The binder covers a mostly helical surface of a thioesterase domain-containing protein from Sordariomycetes. This surface mixes aromatic, aliphatic and charged side chains, and takes in neighbouring loops, short stretches of strand and the target's C-terminal end. All structures and outcomes described here are computed, and none comes from an experiment.

Target sequence: MSDPTSTDNPRKTLKEGSPEDKVKAWLQITQDESGSSKQGDWMNTLIPHLRLVSTNPEGPHPSCVFSYTVQPDNCNRLKNLHGGCAATLFDWCTTLPIALVNKPGFWQHLGVSRTLNVTYMRPVPVGTEVLIECSITQIGRKLASLHGSMRRKSDKLLLATAEHGKVNIDADLAKI

Starting minibinder, 64 residues: SEEVEALSPDQKEILAFVLSHPKLTVKEILDDKMSDKQLGKMVMILFNSPSFLSIVKKEREAQQ

This is the structural model for those sequences.
């Protein structure tokens, strides 16, 4: 094995890996595809700039922290992070803690969003590095409630928050 | 249909791949047939277009 960081089989890691390794594998798979500028999609300009800072798979509220530096392409005409881009970051980032606890037969494919409520408290200028703190509020067989906070990294000032409701689709995929 | 014609190239690629396995469920296709690249595309498609799954369902039902 000459390359231990990108070895073998991300698919095996998604099923059998450690909690943190599963989050990394999802990021890797999606970042490899989102780096393409195929459809002019915000995901293609957002996801490559996400970095995993930490995971905590323990306790009642498993969590991840991500960092992201606001890119010019993701801003409104006032050179602040576009609200839609912030929502997209929350949508994806608050999903990833599910990978800390999922397995075959339980949220294997991370589900789909049912609700996303974002509260914008302060503008986020281009070039700002933010921390996106994500946790599982509650997860059952069918439904998950997820929480996210976006803070300026330099002083931890709260910039925005999100509440995200997801539905597990594993059973639906098995029926079609 | 008009919904299928409006799909992106990646969405059309993934849909065609799913439809090429009419005897397998979508779960089995994801687990056993898709490459890592295809899985990444599928996840990004579902993330960006929640309606894609309903299109897949409609097309799969038409196969049966």
């Amino acid at each position: 094995m000459s390359d231990p960081t990108s070895t073998d089989n991300p698919r095996k890691t998604l099923k059998e890996g450690s909690p943190e390794d599963k989050v990394k594998a999802w990021l890797q798979i999606t970042q490899d595809e989102s780096g393409s500028s195929k459809q002019g999609d915000w995901m293609n300009t957002l996801i490559p700039h996400l970095r995993l800072v930490s995971t905590n798979p323990e306790g009642p509220h498993p969590s991840c922290v991500f960092s992201y530096t606001v890119q010019p392409d993701n801003c409104n005409r006032l050179k602040n992070l576009h609200g839609g881009c912030a929502a997209t970051l929350f949508d994806w980032c608050t999903t990833l803690p599910i990978a800390l606890v999922n397995k075959p037969g339980f949220w294997q494919h991370l589900g789909v969003s049912r609700t996303l409520n974002v509260t914008y408290m302060r503008p986020v200028p281009v070039g700002t590095e933010v921390l996106i703190e994500c946790s599982i509020t509650q997860i059952g067989r069918k439904l998950a409630s997820l929480h996210g906070s976006m803070r300026r990294k330099s002083d931890k000032l709260l910039l925005a928050t999100a509440e995200h409701g997801k539905v597990n689709i594993d059973a639906d995929l098995a029926k079609i | 249909s008009e919904e299928v014609e409006a799909l992106s190239p990646d969405q059309k690629e993934i849909l065609a791949f799913v439809l090429s396995h009419p005897k397998l469920t979508v779960k089995e296709i994801l687990d056993d047939k898709m490459s890592d690249k295809q899985l990444g595309k599928m996840v990004m498609i579902l993330f960006n277009s929640p309606s894609f799954l309903s299109i897949v369902k409609k097309e799969r039902e038409a196969q049966q």

At the start, binder helix 3 lies against target L173, A174 and I176 and extends toward R11, Q108 and H109. Helix 4 crosses target W26, T30, M43 and W92, while helix 5 meets target I169, L173 and I176. Each trial makes one or more replacements in the parent, the best binder design up to that point, and is judged against it.

Trial 1 makes K27S/D36P, and the predicted effect is neutral. Serine keeps the lysine's backbone hydrogen bond with target L173 and its contact with L173 and A174, while proline rests on target P10 as the aspartate does. A hydrogen bond from binder N48 to target D41 disappears without evident cost. The parent is retained.

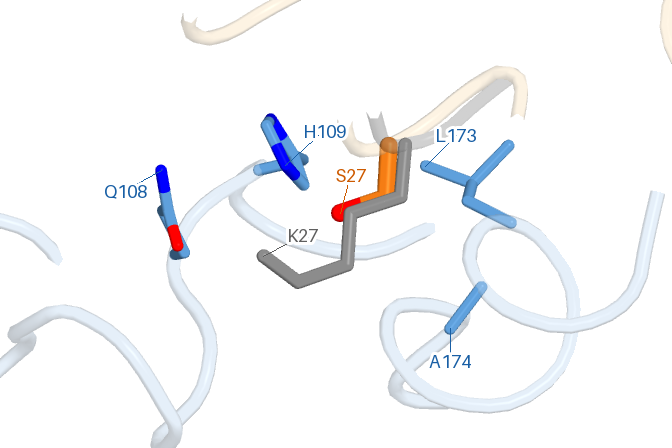
K27S beside target Q108, H109, L173 and A174, with the old side chain in gray, the new one in orange and target residues in blue. Each close-up shows one of several predicted models, with close polar atoms joined by dashes; the text counts only contacts that most of the models share.

In trial 2, V43I has a positive predicted effect. The valine, in helix 4, lies against target W26, T30 and W92; isoleucine keeps both tryptophans but leaves T30. Its extra carbon may fill the space beside the aromatic rings more closely, although it gains no new partner. V43I is carried forward.

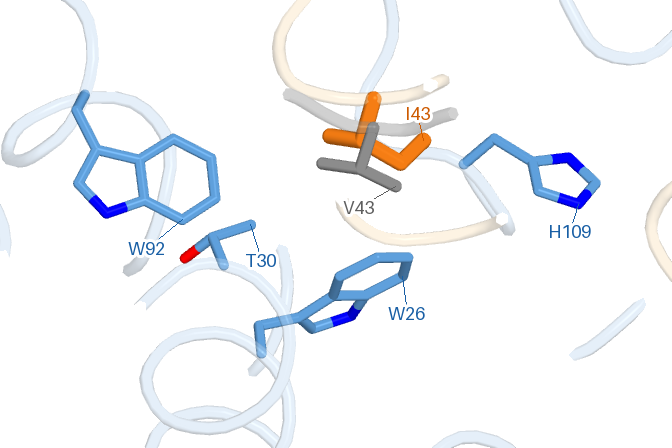
V43I with target W26, T30, W92 and H109.

For K27A/N48R, trial 3, the predicted effect is positive. Alanine in helix 3 preserves the lysine's contacts with target L173 and A174, suggesting that a long side chain is unnecessary there. In helix 4, the parent's asparagine touches target W42, whereas arginine lies on target M43. Binder L53 loses contact with target I176. Neither replacement can be credited alone, and both enter the parent.

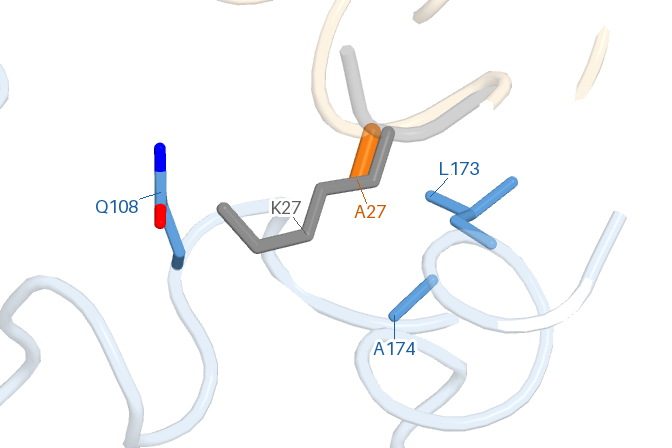
K27A near target Q108, L173 and A174.

Trial 4 introduces L53N, with a negative predicted effect. The helix 5 leucine sits against target I169, but asparagine only grazes I169 and L173. A polar amide probably covers these aliphatic side chains poorly, and a new salt bridge between binder D31 and target K15 does not make up the difference. Leucine stays.

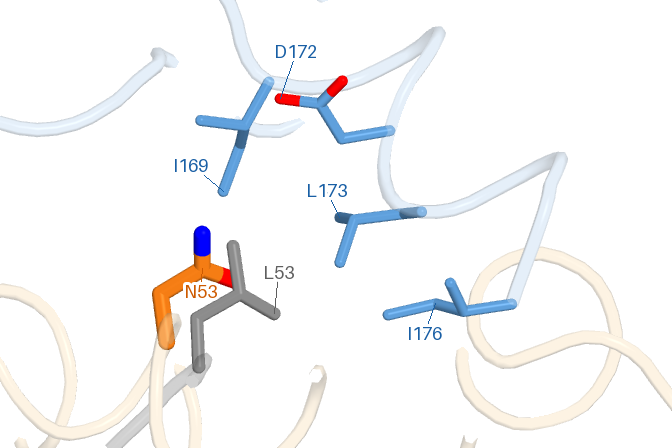
L53N facing target I169, D172, L173 and I176.

The pair L39Q/R60W in trial 5 has a strongly negative predicted effect. In the parent, L39 of helix 4 leans on target R11, and R60 of helix 5 just reaches target I176. The variant cannot be placed reliably on the target, so its contacts are unknown. Loss of the nonpolar leucine and the bulk of tryptophan are both possible causes, and neither replacement is kept.

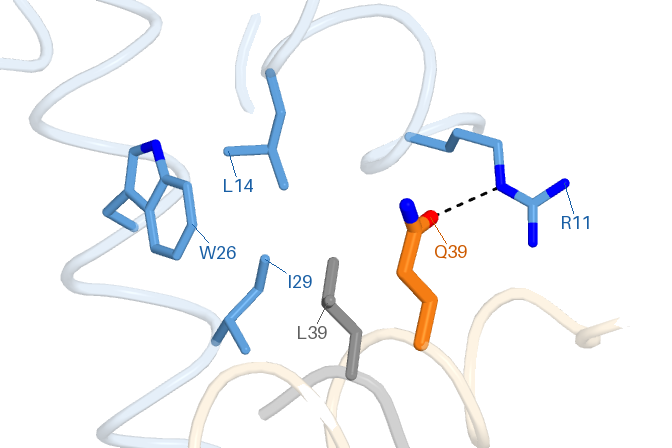
L39Q with target R11, L14, W26 and I29.

Trial 6 combines L39D/K41H, and the predicted effect is strongly negative. Aspartate keeps little of the leucine's contact with target R11, while histidine retains the lysine's contact with target E33 and adds a hydrogen bond. The binder shifts, separating its I43 and F47 from target W92 and its M44 from target T30. A carboxylate may be poorly suited to the leucine's largely nonpolar surroundings, even beside an arginine, though the pair does not isolate this. The parent stands.

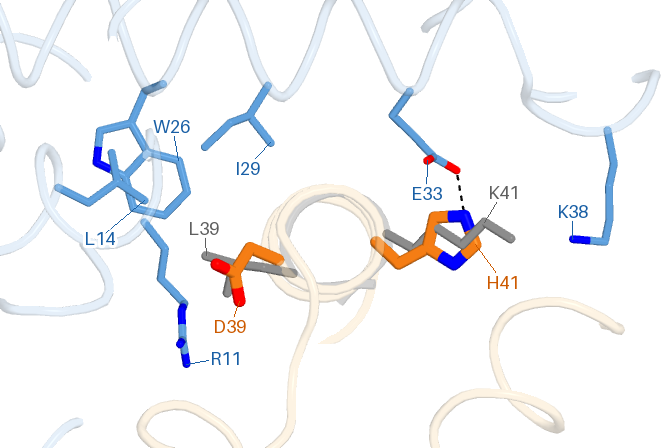
L39D and K41H among target R11, L14, W26, I29, E33 and K38.

With R60K, trial 7, the predicted effect is negligible. Lysine settles against target I176, which arginine only brushes, and binder L53 trades target I169 for L173. These adjustments along helix 5 appear to bring no net benefit, so arginine remains.

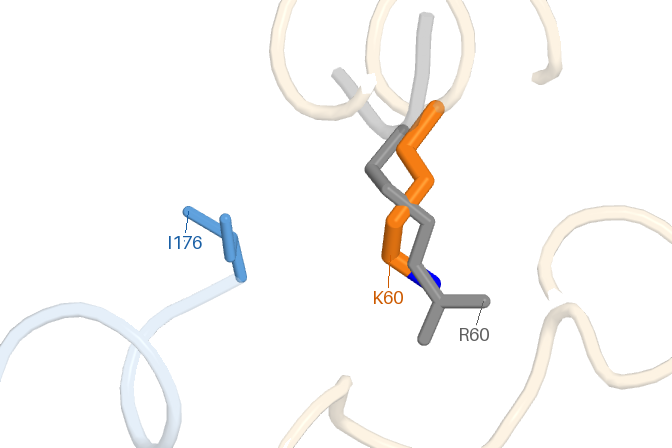
R60K next to target I176.

Trial 8 tests L39I/K41Y, whose predicted effect is negative. Isoleucine contacts target W26 in place of R11, and the backbone hydrogen bond between binder L30 and target R11 is lost. Tyrosine keeps the contact with target E33 and adds a hydrogen bond, and binder K37 also reaches E33. The disturbance around R11 may outweigh these gains, but the two replacements cannot be separated. Both are dropped.

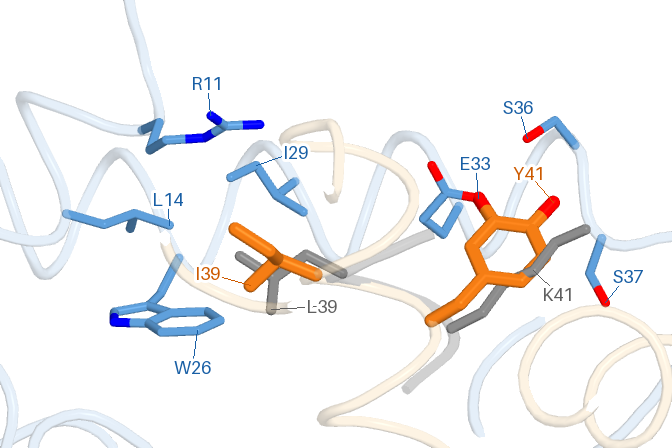
L39I and K41Y with target R11, L14, W26, I29, E33, S36 and S37.

In trial 9, T25I/L46V gives a large negative predicted effect. The parent's T25, in the loop before helix 3, touches target A174, and its L46, in helix 4, skims target V112 and I169. No dependable arrangement of the variant complex emerges, so contacts cannot explain the result or assign it to either position. The parent is unchanged.

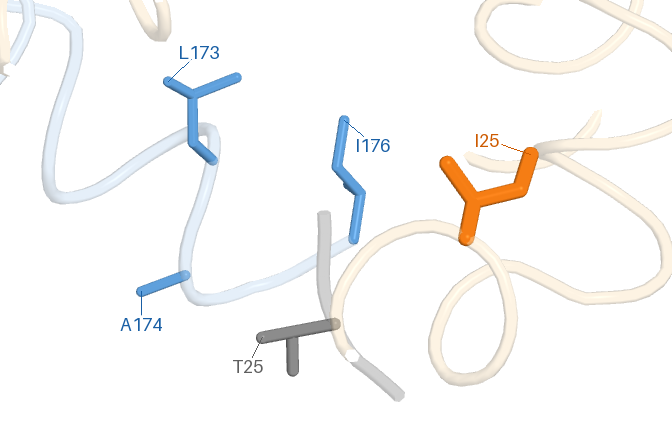
T25I, with the variant laid onto the parent's pose, near target L173, A174 and I176.

Trial 10, K41N/R48F, is neutral in its predicted effect. Asparagine gives up target E33 and hardly reaches S36, while phenylalanine keeps the arginine's contact with target M43 and extends to T88 and D91. Binder L39 gains target I29, but binder I43 loses target W92. Gains and losses may cancel, and the pair is not adopted.

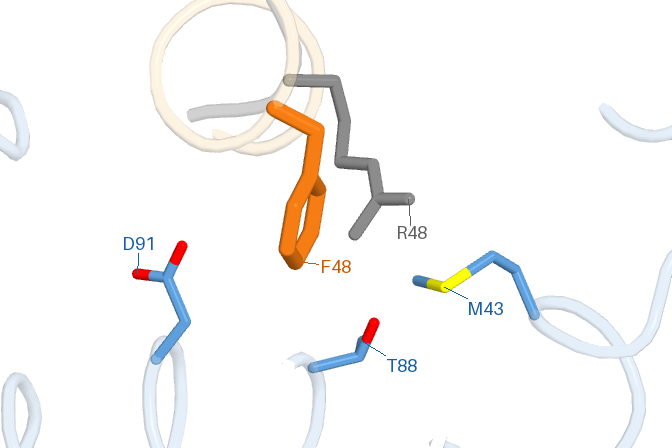
R48F beside target M43, T88 and D91.

The replacement V26I in trial 11 has a negative predicted effect. At this helix 3 position, both residues form backbone hydrogen bonds with target L173 and I176 and nestle against them. Binder L53 also gains contact with L173. The contacts do not account for the decline, although the space may simply suit the smaller valine, which is kept.

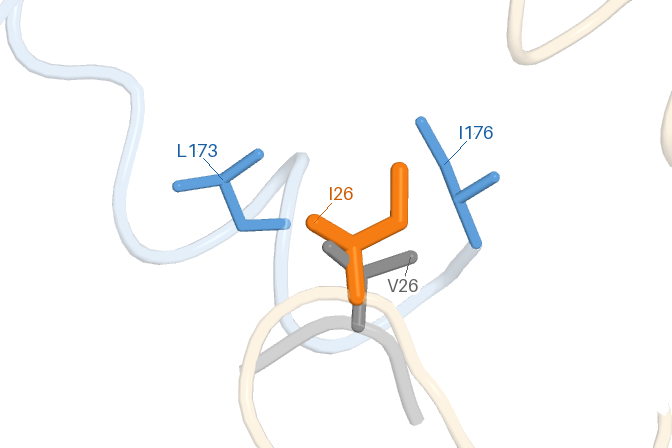
V26I with target L173 and I176.

Trial 12 makes R48H, with no appreciable predicted effect. Histidine rests on target M43, as arginine does, and adds a hydrogen bond to target D41. Such a bond may gain little if it only displaces bonds to water. The parent keeps arginine.

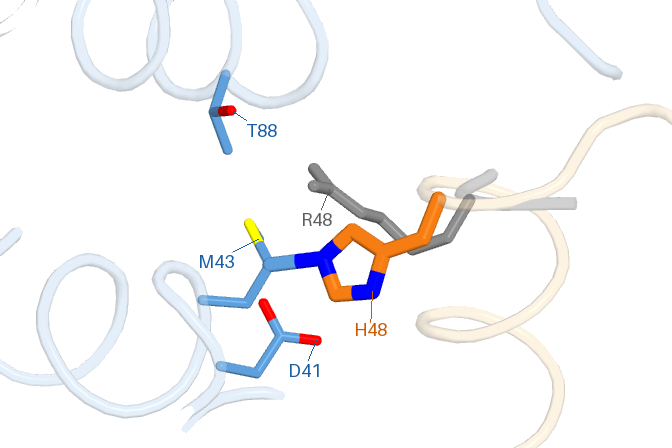
R48H near target D41, M43 and T88.

For F47N in trial 13, the predicted effect is positive. The parent's phenylalanine, in helix 4, lies against target W92. Asparagine instead hydrogen-bonds to target D91, T95 and K166, with a backbone hydrogen bond to S113. An amide can both donate and accept, so it plausibly satisfies polar groups that a phenyl ring cannot. Binder D31 also gains a salt bridge with target K15, and binder I43 reaches target H109. F47N joins the parent.

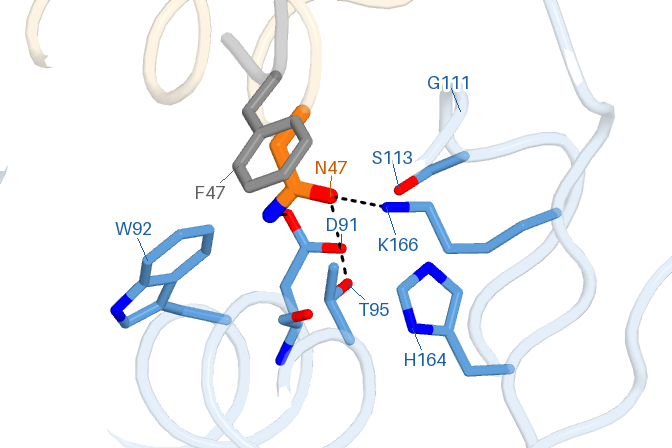
F47N among target D91, W92, T95, G111, S113, H164 and K166.

Trial 14 pairs G40Q/N47K, and the predicted effect is strongly negative. Glutamine presses on target I29 where glycine only approaches I29 and T30. Lysine exchanges the asparagine's hydrogen bonds for a salt bridge with target D91 and contact with W92. Despite some gains elsewhere, binder L39 loses target W26, binder I43 loses target W92, and binder D31 loses its backbone hydrogen bond to target R11. Either larger side chain could be crowding helix 4, and neither is retained.

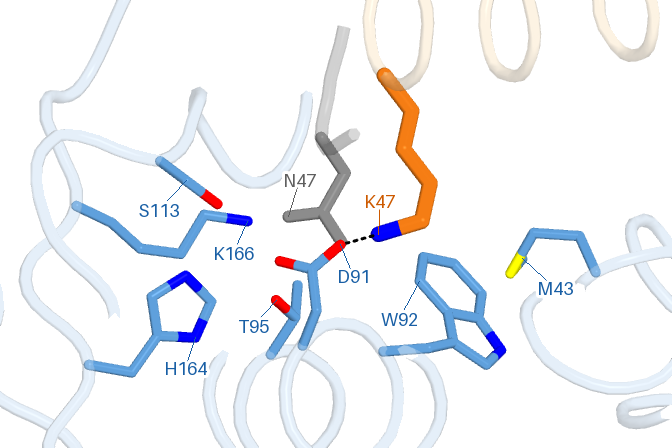
N47K with target M43, D91, W92, T95, S113, H164 and K166.

In trial 15, N47Q has a neutral predicted effect. Glutamine keeps the hydrogen bond to target K166 and replaces those to D91, T95 and S113 with a bond to the G111 backbone and contact with W92. The longer amide seems to find a comparable fit, and asparagine stays.

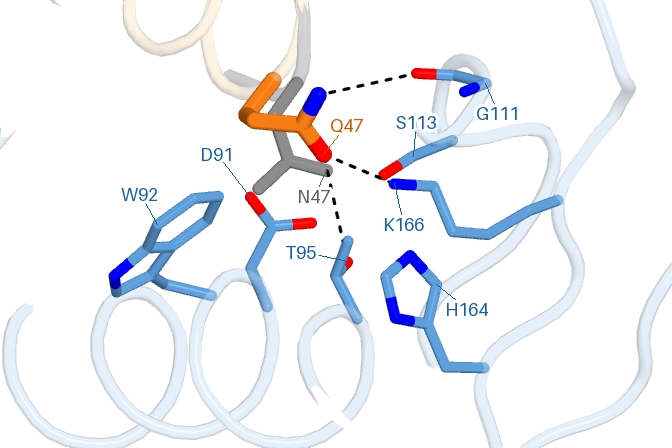
N47Q beside target D91, W92, T95, G111, S113, H164 and K166.

Trial 16 introduces N47D, for which the predicted effect is about nil. Aspartate lacks the asparagine's bonds to target D91 and T95, but forms a salt bridge with K166 and further hydrogen bonds with S113. Its negative charge sits close to that of D91, and repulsion probably offsets the gains. The parent is retained.

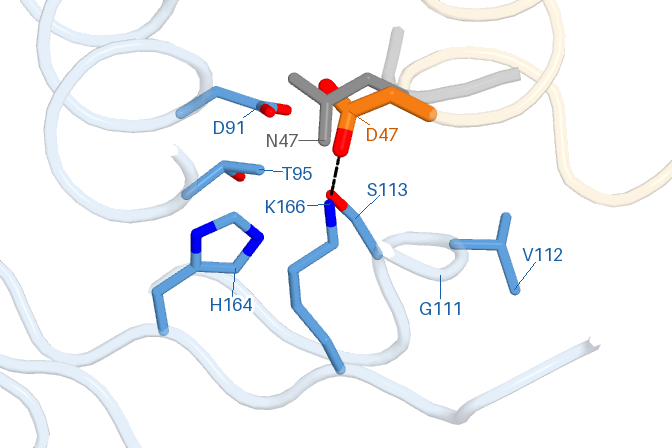
N47D with target D91, T95, G111, V112, S113, H164 and K166.

With T25L in trial 17, the predicted effect is strongly negative. Leucine extends the threonine's contact with target A174 to K175 and I176, while binder D31 loses its salt bridge with target K15 and gains a hydrogen bond to H109. These changes do not readily explain so large a decline. Threonine just before a helix often caps its first turn, so leucine may unsettle the start of helix 3. Threonine remains.

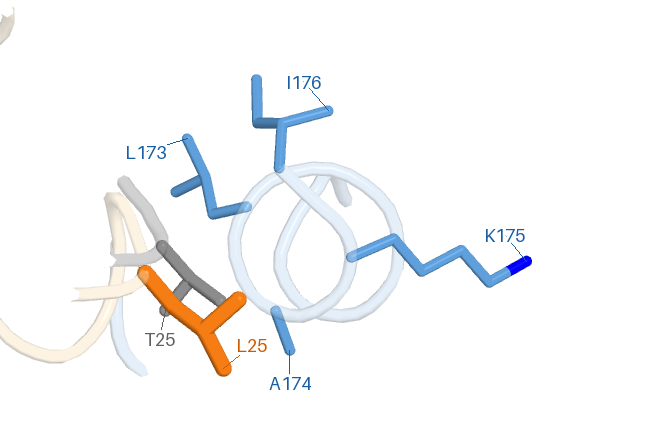
T25L against target L173, A174, K175 and I176.

Trial 18 makes L39W, and its predicted effect is negative. Tryptophan keeps the leucine's contacts with target R11, W26 and I29 and adds L14. However, binder I43 leaves target W92, and binder N47 loses its hydrogen bond to target D91. The large ring may displace helix 4 enough to impair contacts further along it. Leucine is kept.

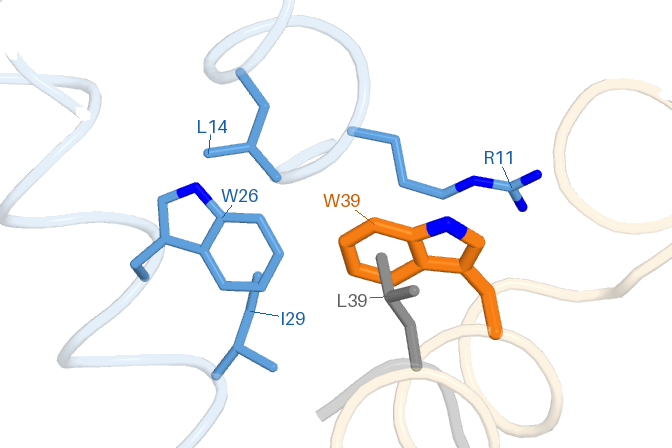
L39W among target R11, L14, W26 and I29.

The best design overall is the one from trial 13, carrying K27A/V43I/F47N/N48R. Relative to the start, the combined predicted effect is strongly positive, and the interface is modelled with confidence.

Final sequence: SEEVEALSPDQKEILAFVLSHPKLTVAEILDDKMSDKQLGKMIMILNRSPSFLSIVKKEREAQQ

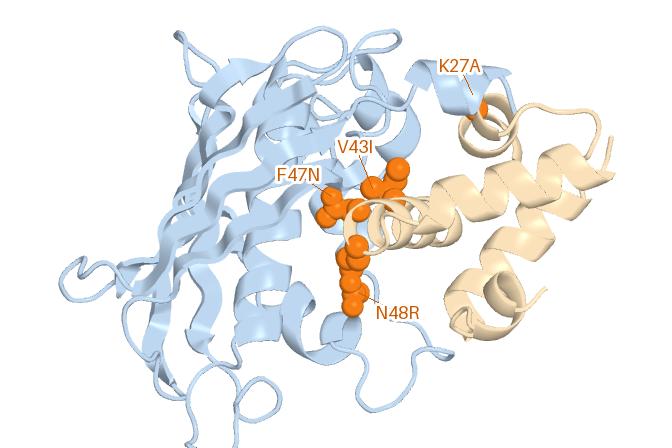
The whole final complex, with the target in pale blue, the binder in pale orange and side chains that differ from the start as orange spheres.

Against this target, the predictions favor a helix 4 that pairs aliphatic side chains with a well-placed polar one. Binder position 39 prefers leucine against target R11, W26 and I29. Every variant altering it fares worse, although only tryptophan is tested alone. Binder position 43 prefers isoleucine to valine beside target W26 and W92. Binder position 47 favors asparagine over phenylalanine among target D91, T95, S113 and K166, with glutamine and aspartate doing about as well as asparagine.

At the target's C-terminal end, the predictions favor threonine at binder position 25, valine at 26 and a nonpolar leucine at 53, while alanine suffices at 27. Binder L30, D31 and M34 make backbone hydrogen bonds to target R11, but their side-chain preferences are untested. Binder position 48 accepts arginine or histidine against target M43, and position 60 accepts arginine or lysine.

The modelled results argue against leucine at binder position 25, extra bulk at 26 or 39 and asparagine at 53. They also disfavor T25I/L46V, G40Q/N47K and the pairs that make position 39 polar. Across the site, they favor side chains matched in size and polarity to their surroundings over ones that merely touch more of the target.